# Substitutions in a minibinder against a bacterial DNA repair methyltransferase

The starting design is a 63-residue minibinder that rests two helices and their connecting loop against a bacterial methylated-DNA--protein-cysteine methyltransferase.

Target sequence: MKVKTTYYKSPIGILEIVGDKEGVQKLSILDVDFTTPLKEEIPKELQQCVEQLDEYFAGGRKEFHIQLNPKGTEFQQKVWKELLNIPFAKTRTYLEQTKALGDVKAIRAVASANGKNPIAIIIPCHRVIGSDGSLTGFASGIWRKKWLLEHESPAKQQKLF

Starting design: MKLTKKEEKELYEKLKKEVKELYEERGGPQKFEDLTDEEAELVKKYMYIRWLYLEANGKFYRR

Predicted starting complex, target first:
């Protein structure tokens, strides 16, 4: 099977999306942004993902219905599956997340697995926060984590200058 | 505050040019951590207006 790649120009940067007919494997927010055009033809295996991202960023979609195929250890897979249980516009602390996994002693390993989440946004690691409400541990930068949480907030505001 | 489609296009083109010039002065695209606060705000505004402009123009090849 041949994996396909597409790029999505989002409000928080360019998303690199990788997957095949067995599901999306990766969604990464690129470290830098570009002003030059990117190729716009979307592989058919990734069209549903792109359509749902359109709806999510426009504010109409609260849940993703996309087949996912993230690669990782058995423990990582368990952590990422549990992340999917955190609803839109809700958050969990790292302790609450770890407790839901049934082993409160594993908090550092759970935080590490969150940081290795291969499918940002759709697997909602941005919804996990510190016990004091702090926004730590987002690989693509805390400003993006803040953006996503504010976007999902019931009292969200338009932030156009 | 909501922009008209004309205003969105004008702002998009303006910010695209400014970001392009910034990158040319810096020798290429930059990571956010390497930008000043003012430069980072420019790029954030550009990314947002780009998304808004592309959304408003109906990105039909996504369907």

The binder's first helix and connecting loop lie along the target loop from V32 to T35. Its second helix reaches target K9 to I12, F57, A58 and W143. Every structure and effect on binding here is computed from a predicted interface rather than measured.

## 1. R50->E

Problem: Binder R50, in the second helix, touches target K9, forms a salt bridge with D33 and hydrogen-bonds to the F34 backbone. What is the expected binding outcome of R50->E relative to the start?

Solution: Likely improved, and this mutant becomes the running best. E50 forms a salt bridge with target K9, and the binder shifts, bringing its K16, V19 and K20 against target F34. An acid probably suits the neighboring lysine better than another positive charge does.

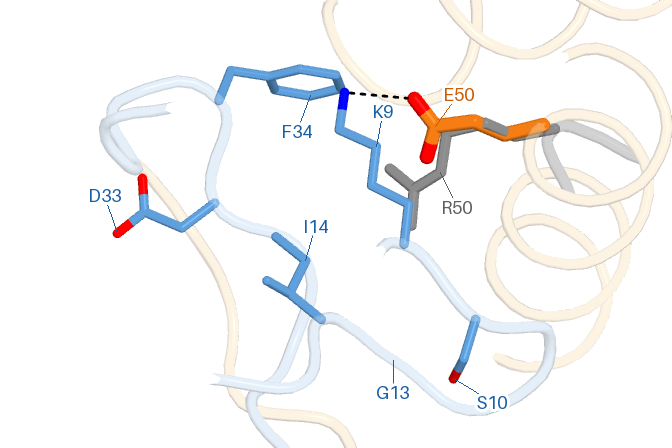
R50->E, with the old side chain gray, the new one orange, and target residues including K9, D33 and F34 blue. Each close-up shows one of several predicted models, with close polar atoms joined by dashes; the discussion ignores those that don't recur across predictions.

## 2. F32->G

Problem: Binder F32, in the connecting loop, rests against target W143 and makes a backbone hydrogen bond to target D31. Does F32->G weaken or strengthen binding?

Solution: It greatly weakens predicted binding and is dropped. The mutant cannot be placed reliably on the target. Glycine removes the nonpolar side chain beside W143 and may also loosen the loop.

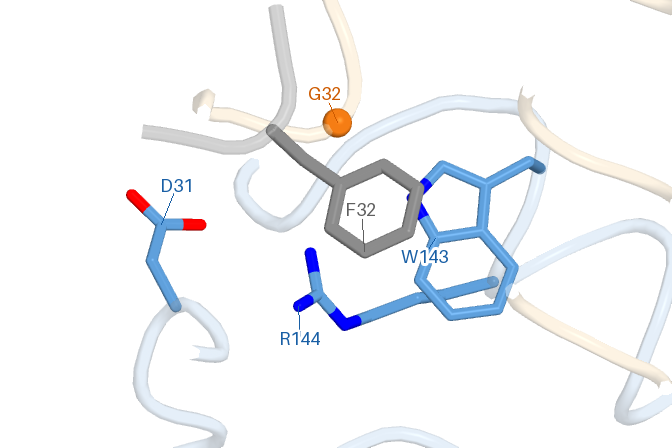
F32->G beside target D31, W143 and R144.

## 3. F32->Y

Problem: Please excuse the basic question, but what does F32->Y, at that same contact with target D31 and W143, do to affinity?

Solution: It sharply reduces predicted affinity, so mutant 1 stays the running best. No dependable binding arrangement emerges. Tyrosine adds only a hydroxyl, which suggests that this spot tolerates extra polarity or length poorly.

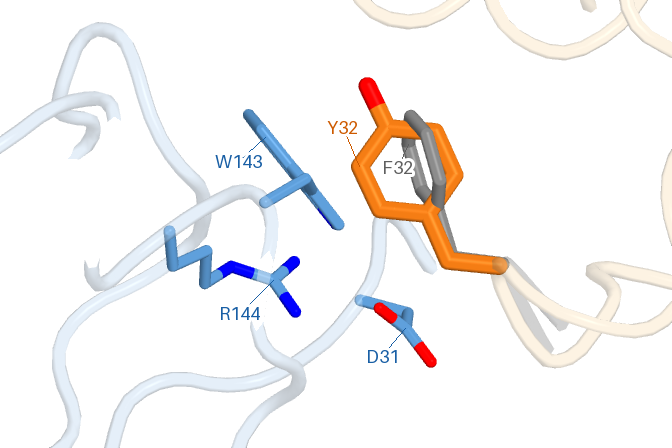
F32->Y overlaid on the earlier pose, with target D31, W143 and R144.

## 4. W51->L

Problem: Binder W51, in the second helix, lies against target S10, P11, F57 and A58. How is W51->L expected to bind relative to the running best?

Solution: Likely much worse, and it is set aside. The binder sits differently, with L51 against target H65. Leucine is probably too small to span the patch that the broad indole ring covers.

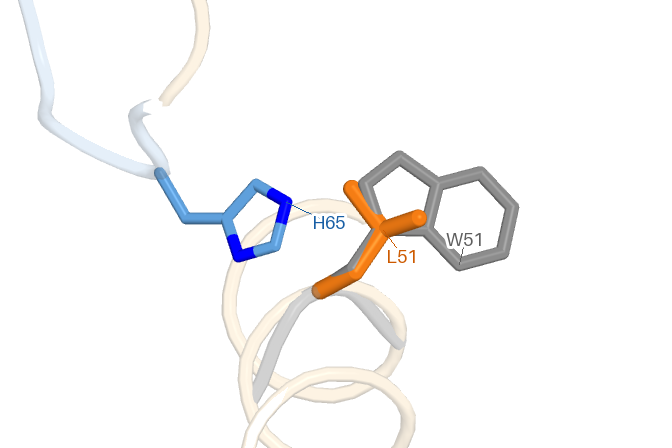
W51->L with target H65, the old binder overlaid on the new pose.

## 5. F32->D and Y46->H

Problem: Binder F32 contacts target D31 and W143, while binder Y46, in the second helix, meets target V32 and F34. Do F32->D and Y46->H together weaken or strengthen binding?

Solution: They severely weaken modelled binding, and neither is kept. The binder's placement becomes uncertain. Both make a hydrophobic contact more polar, so either could be responsible.

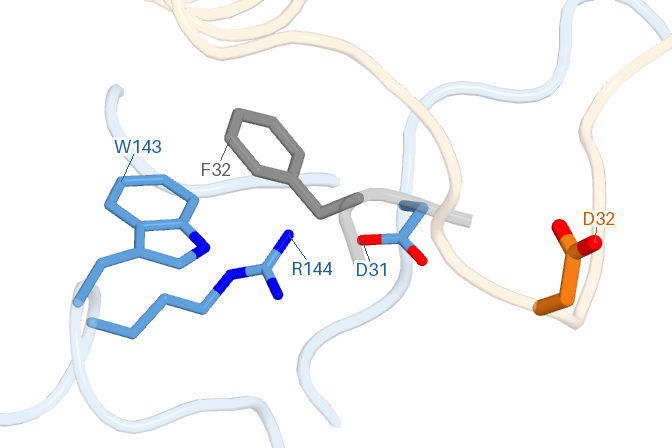
F32->D overlaid on the earlier pose, with target D31, W143 and R144.

## 6. F32->M and F60->Y

Problem: Binder F32 sits against target D31 and W143, and binder F60, in the C-terminal tail, grazes target I42. What do F32->M and F60->Y do to affinity?

Solution: They raise predicted affinity, and both are carried forward. M32 keeps the backbone bond and the W143 contact and also nestles against D31, while Y60 only brushes target Y8, K9 and I42. Binder V43 and M47 gain contacts with target V32 and G13, respectively. Flexible, nonpolar methionine may fit better than a rigid ring, though the pairing leaves the credit unassigned.

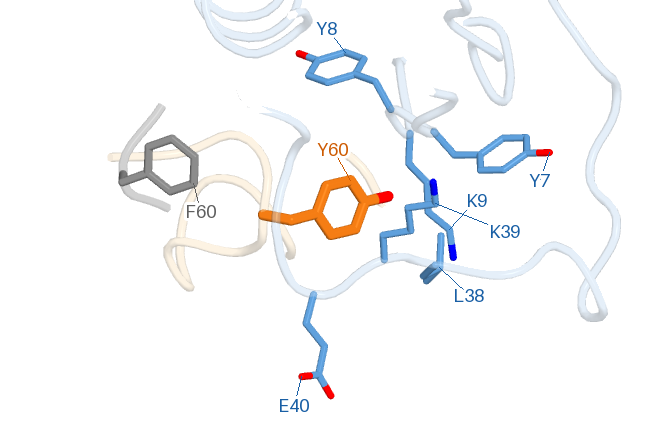
F60->Y near target Y7, Y8, K9 and E40.

## 7. K31->H and E50->V

Problem: Binder K31, in the connecting loop, skims target D31, and binder E50 pairs with target K9. What binding outcome is expected from K31->H with E50->V?

Solution: Likely heavily impaired, so mutant 6 remains the running best. No trustworthy complex is predicted. Losing the salt bridge is a plausible cause, although the histidine may contribute.

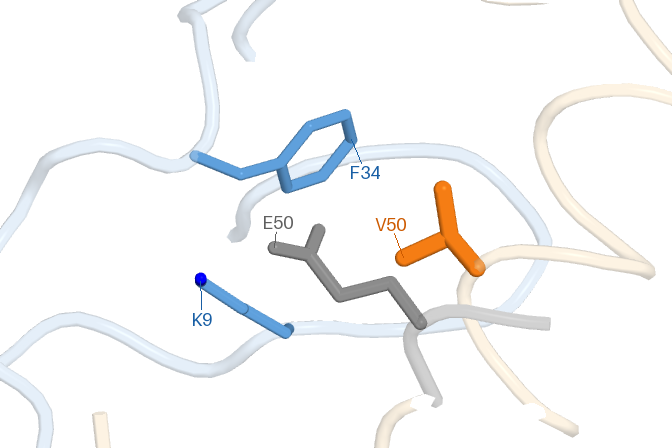
E50->V beside target K9 and F34.

## 8. R63->L

Problem: R63, the binder's last residue, has no lasting contact with the target. Does R63->L weaken or strengthen binding?

Solution: It weakens predicted binding and is not kept. The binder shifts, and L63 meets target K81. The leucine may favor a poorer placement, but the contacts give no clear explanation.

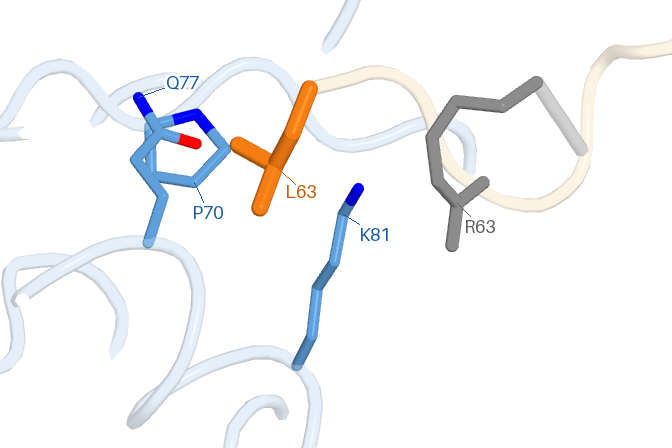
R63->L with target P70, Q77 and K81.

## 9. Y46->L

Problem: Binder Y46 leans on target V32 and F34. What does Y46->L do to affinity?

Solution: It greatly reduces computed affinity and is dropped. L46 still reaches F34 but not V32. Binder K16 and K20 lose target F34, and binder Y23 loses its hydrogen bond to target V32. The aromatic ring probably helps seat this target loop against both binder helices.

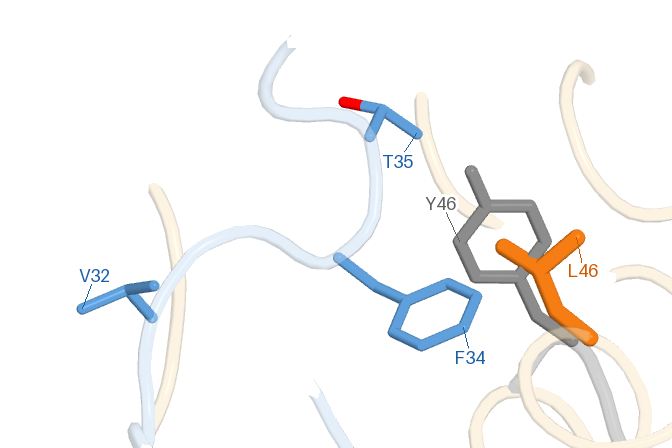
Y46->L beside target V32, F34 and T35.

## 10. Y23->N

Problem: Binder Y23, in the first helix, touches target V32 and F34 and hydrogen-bonds to the V32 backbone. How should Y23->N compare with the running best?

Solution: Binding is predicted to be far worse, so tyrosine stays. N23 only grazes target D33, and nearby contacts rearrange, with binder K16 and K20 leaving target F34. Asparagine seems too short to supply either the bond or the packing.

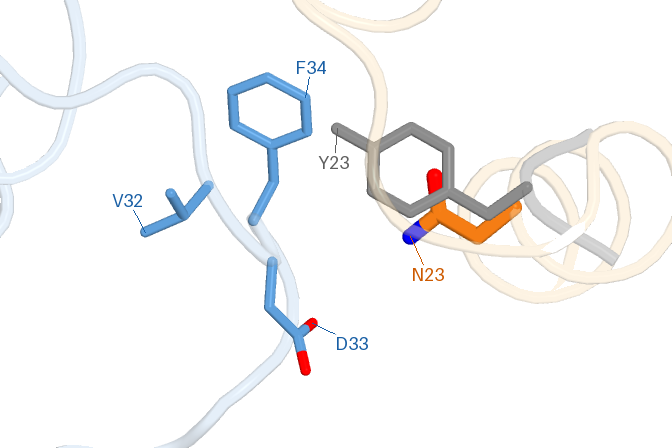
Y23->N beside target V32, D33 and F34.

## 11. K31->Q and R62->K

Problem: Binder K31 lightly touches target D31, and binder R62, in the tail, has no consistent partner. Do K31->Q and R62->K weaken or strengthen binding?

Solution: Neither; predicted binding is steady, and the pair is not adopted. Q31 still skims D31 and K62 stays free, which suggests that both positions are peripheral. Binder Y60 gains a hydrogen bond to the target K9 backbone without evident benefit.

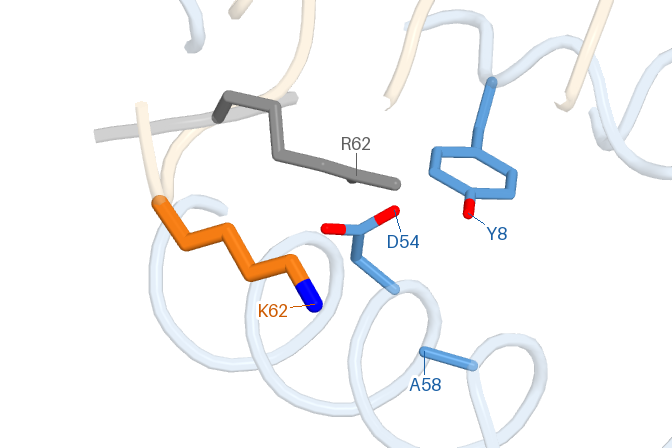
R62->K with target Y8, D54 and A58.

## 12. E8->L

Problem: Binder E8, in the first helix, lies away from the target. A basic question, perhaps, but what does E8->L do to affinity?

Solution: It raises predicted affinity, and this mutant becomes the running best. L8 makes no stable target contact either, and binder M47 loses target G13, so the contacts do not explain the gain. An effect on the binder's own helix is possible.

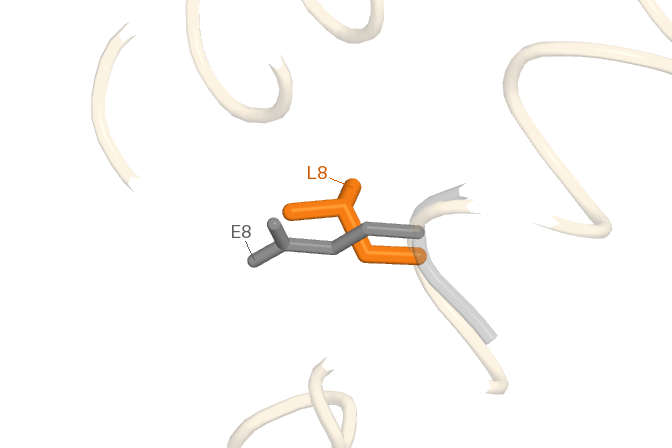
E8->L, with no target residue close enough to draw.

## 13. K31->E and Y46->N

Problem: Binder K31 brushes target D31, while binder Y46 covers target V32 and F34. What is the expected binding outcome of K31->E with Y46->N?

Solution: Likely severely impaired, and both are discarded. The mutant has no well-defined position on the target. Loss of the ring would fit the other results at position 46, but E31 might also repel target D31.

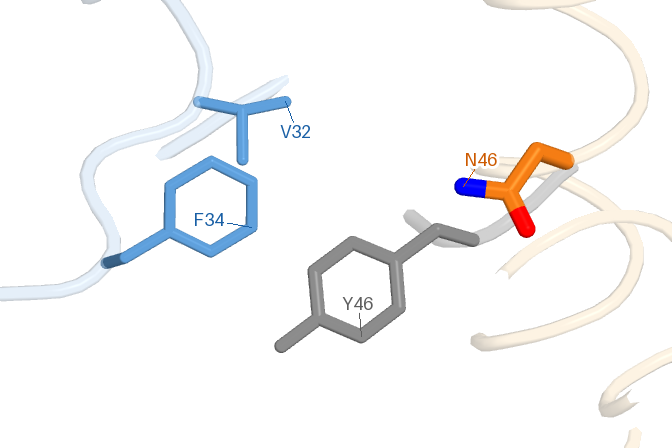
Y46->N beside target V32 and F34.

## 14. L3->F

Problem: Binder L3, just before the first helix, makes no regular target contact. Does L3->F weaken or strengthen binding?

Solution: Neither; modelled binding holds level, and leucine stays. F3 is also clear of the target, so its extra bulk probably has nothing to act on.

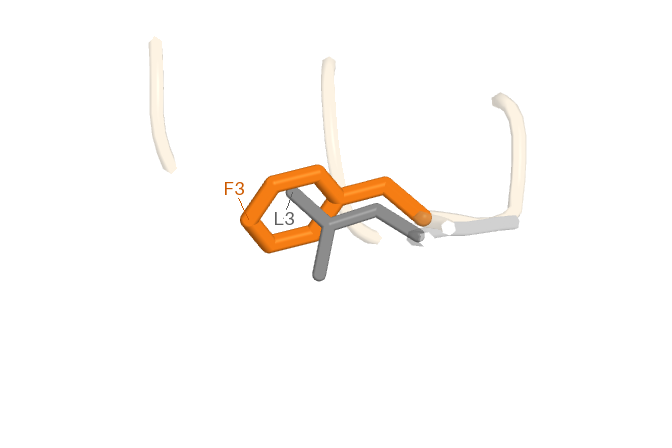
L3->F, with no target residue within drawing range.

## 15. M1->L

Problem: M1, the binder's first residue, has no settled partner on the target. What does M1->L do to affinity?

Solution: It leaves predicted affinity about the same and is not carried forward. L1 finds no partner either, suggesting that this end contributes little to the interface.

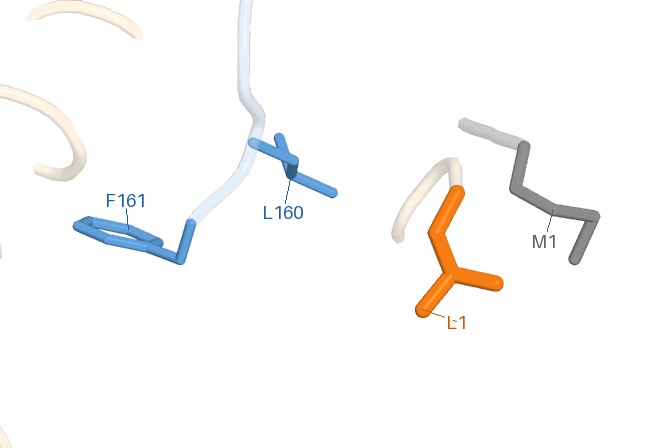
M1->L with target L160 and F161.

## 16. Y60->A

Problem: In the running best, binder Y60 rests on target I42. What binding outcome is expected from Y60->A?

Solution: Likely comparable, and the running best is unchanged. A60 loses the contact, so the ring appears dispensable. This points indirectly to M32 as the more useful substitution in mutant 6.

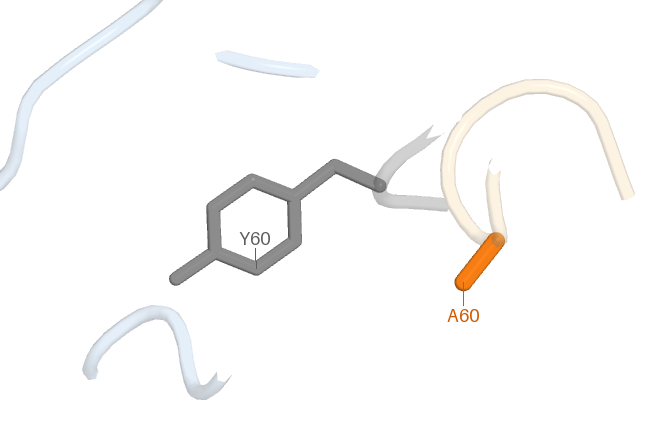
Y60->A, with no target residue near enough to show.

## 17. L54->V and R63->L

Problem: Binder L54, in the second helix, touches target K9, while binder R63 is free of the target. Do L54->V and R63->L weaken or strengthen binding?

Solution: They weaken predicted binding, and neither is kept. V54 still meets K9 and L63 has no stable partner, but the binder shifts and its M32 loses target D31. R63->L was unfavorable alone, so the valine need not be the cause.

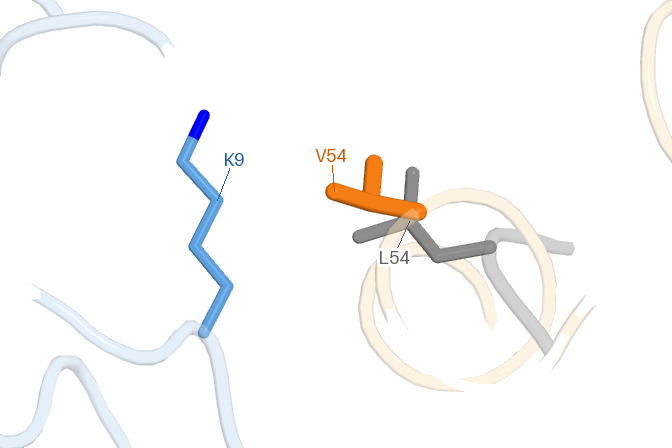
L54->V beside target K9.

## 18. M47->I

Problem: Binder M47, in the second helix, sits among target I12, V32 and W143. What does M47->I do to affinity?

Solution: It reduces computed affinity, so methionine stays. I47 keeps target I12 and V32 and gains P11 and G13, but loses W143. Binder M32 and V43 also let go of target D31 and V32, respectively. The shorter, branched side chain probably cannot bridge the same surfaces.

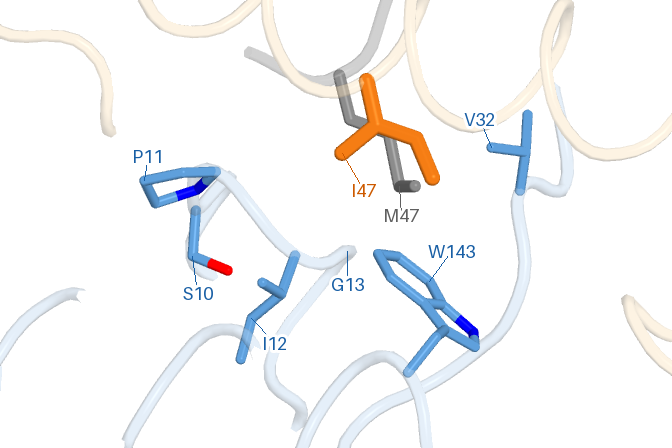
M47->I among target P11, I12, G13, V32 and W143.

## 19. R63->M

Problem: Binder R63 still has no persistent target contact. How is R63->M expected to bind relative to the running best?

Solution: Likely comparably, and it is not adopted. M63 just brushes target K39. Since methionine also removes the positive charge, charge loss alone probably does not explain the result with leucine.

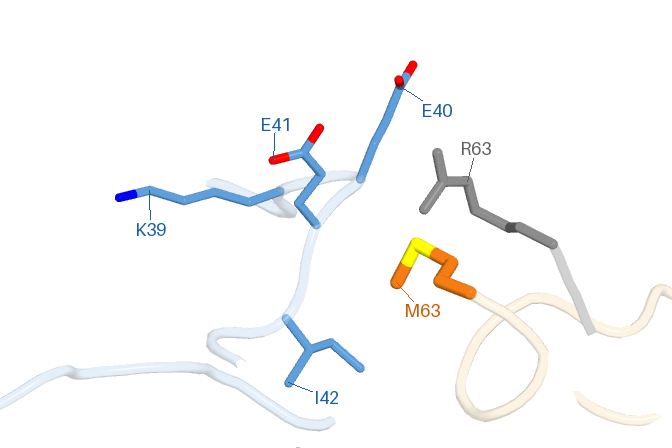
R63->M near target K39, E40, E41 and I42.

## The overall best and what the target wants

Mutant 12 is the overall best. It carries E8->L, F32->M, R50->E and F60->Y, has a confidently modelled interface, and is predicted to bind far better than the start.

Final design: MKLTKKELKELYEKLKKEVKELYEERGGPQKMEDLTDEEAELVKKYMYIEWLYLEANGKYYRR

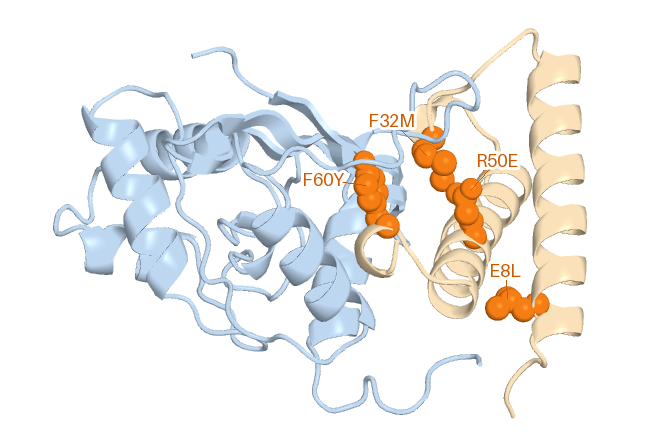
The whole final complex, with the target pale blue, the binder pale orange, and side chains that differ from the start as orange spheres.

The predictions favor tyrosines at binder positions 23 and 46 against target V32 and F34, with Y23 also bonding to the backbone. They favor a broad tryptophan at 51 over target S10, P11, F57 and A58, and glutamate at 50 facing target K9. Around target W143 they favor long, flexible, nonpolar side chains, with methionine at binder 47 and probably at 32. Leucine at binder 8 is favored for reasons the contacts do not show.

The binder's ends tolerate most of the substitutions tried, apart from leucine at 63. The predictions argue against glycine or a polar group at 32, a branched isoleucine at 47, a positive charge facing target K9, and smaller side chains in place of the binder's rings at 23, 46 and 51.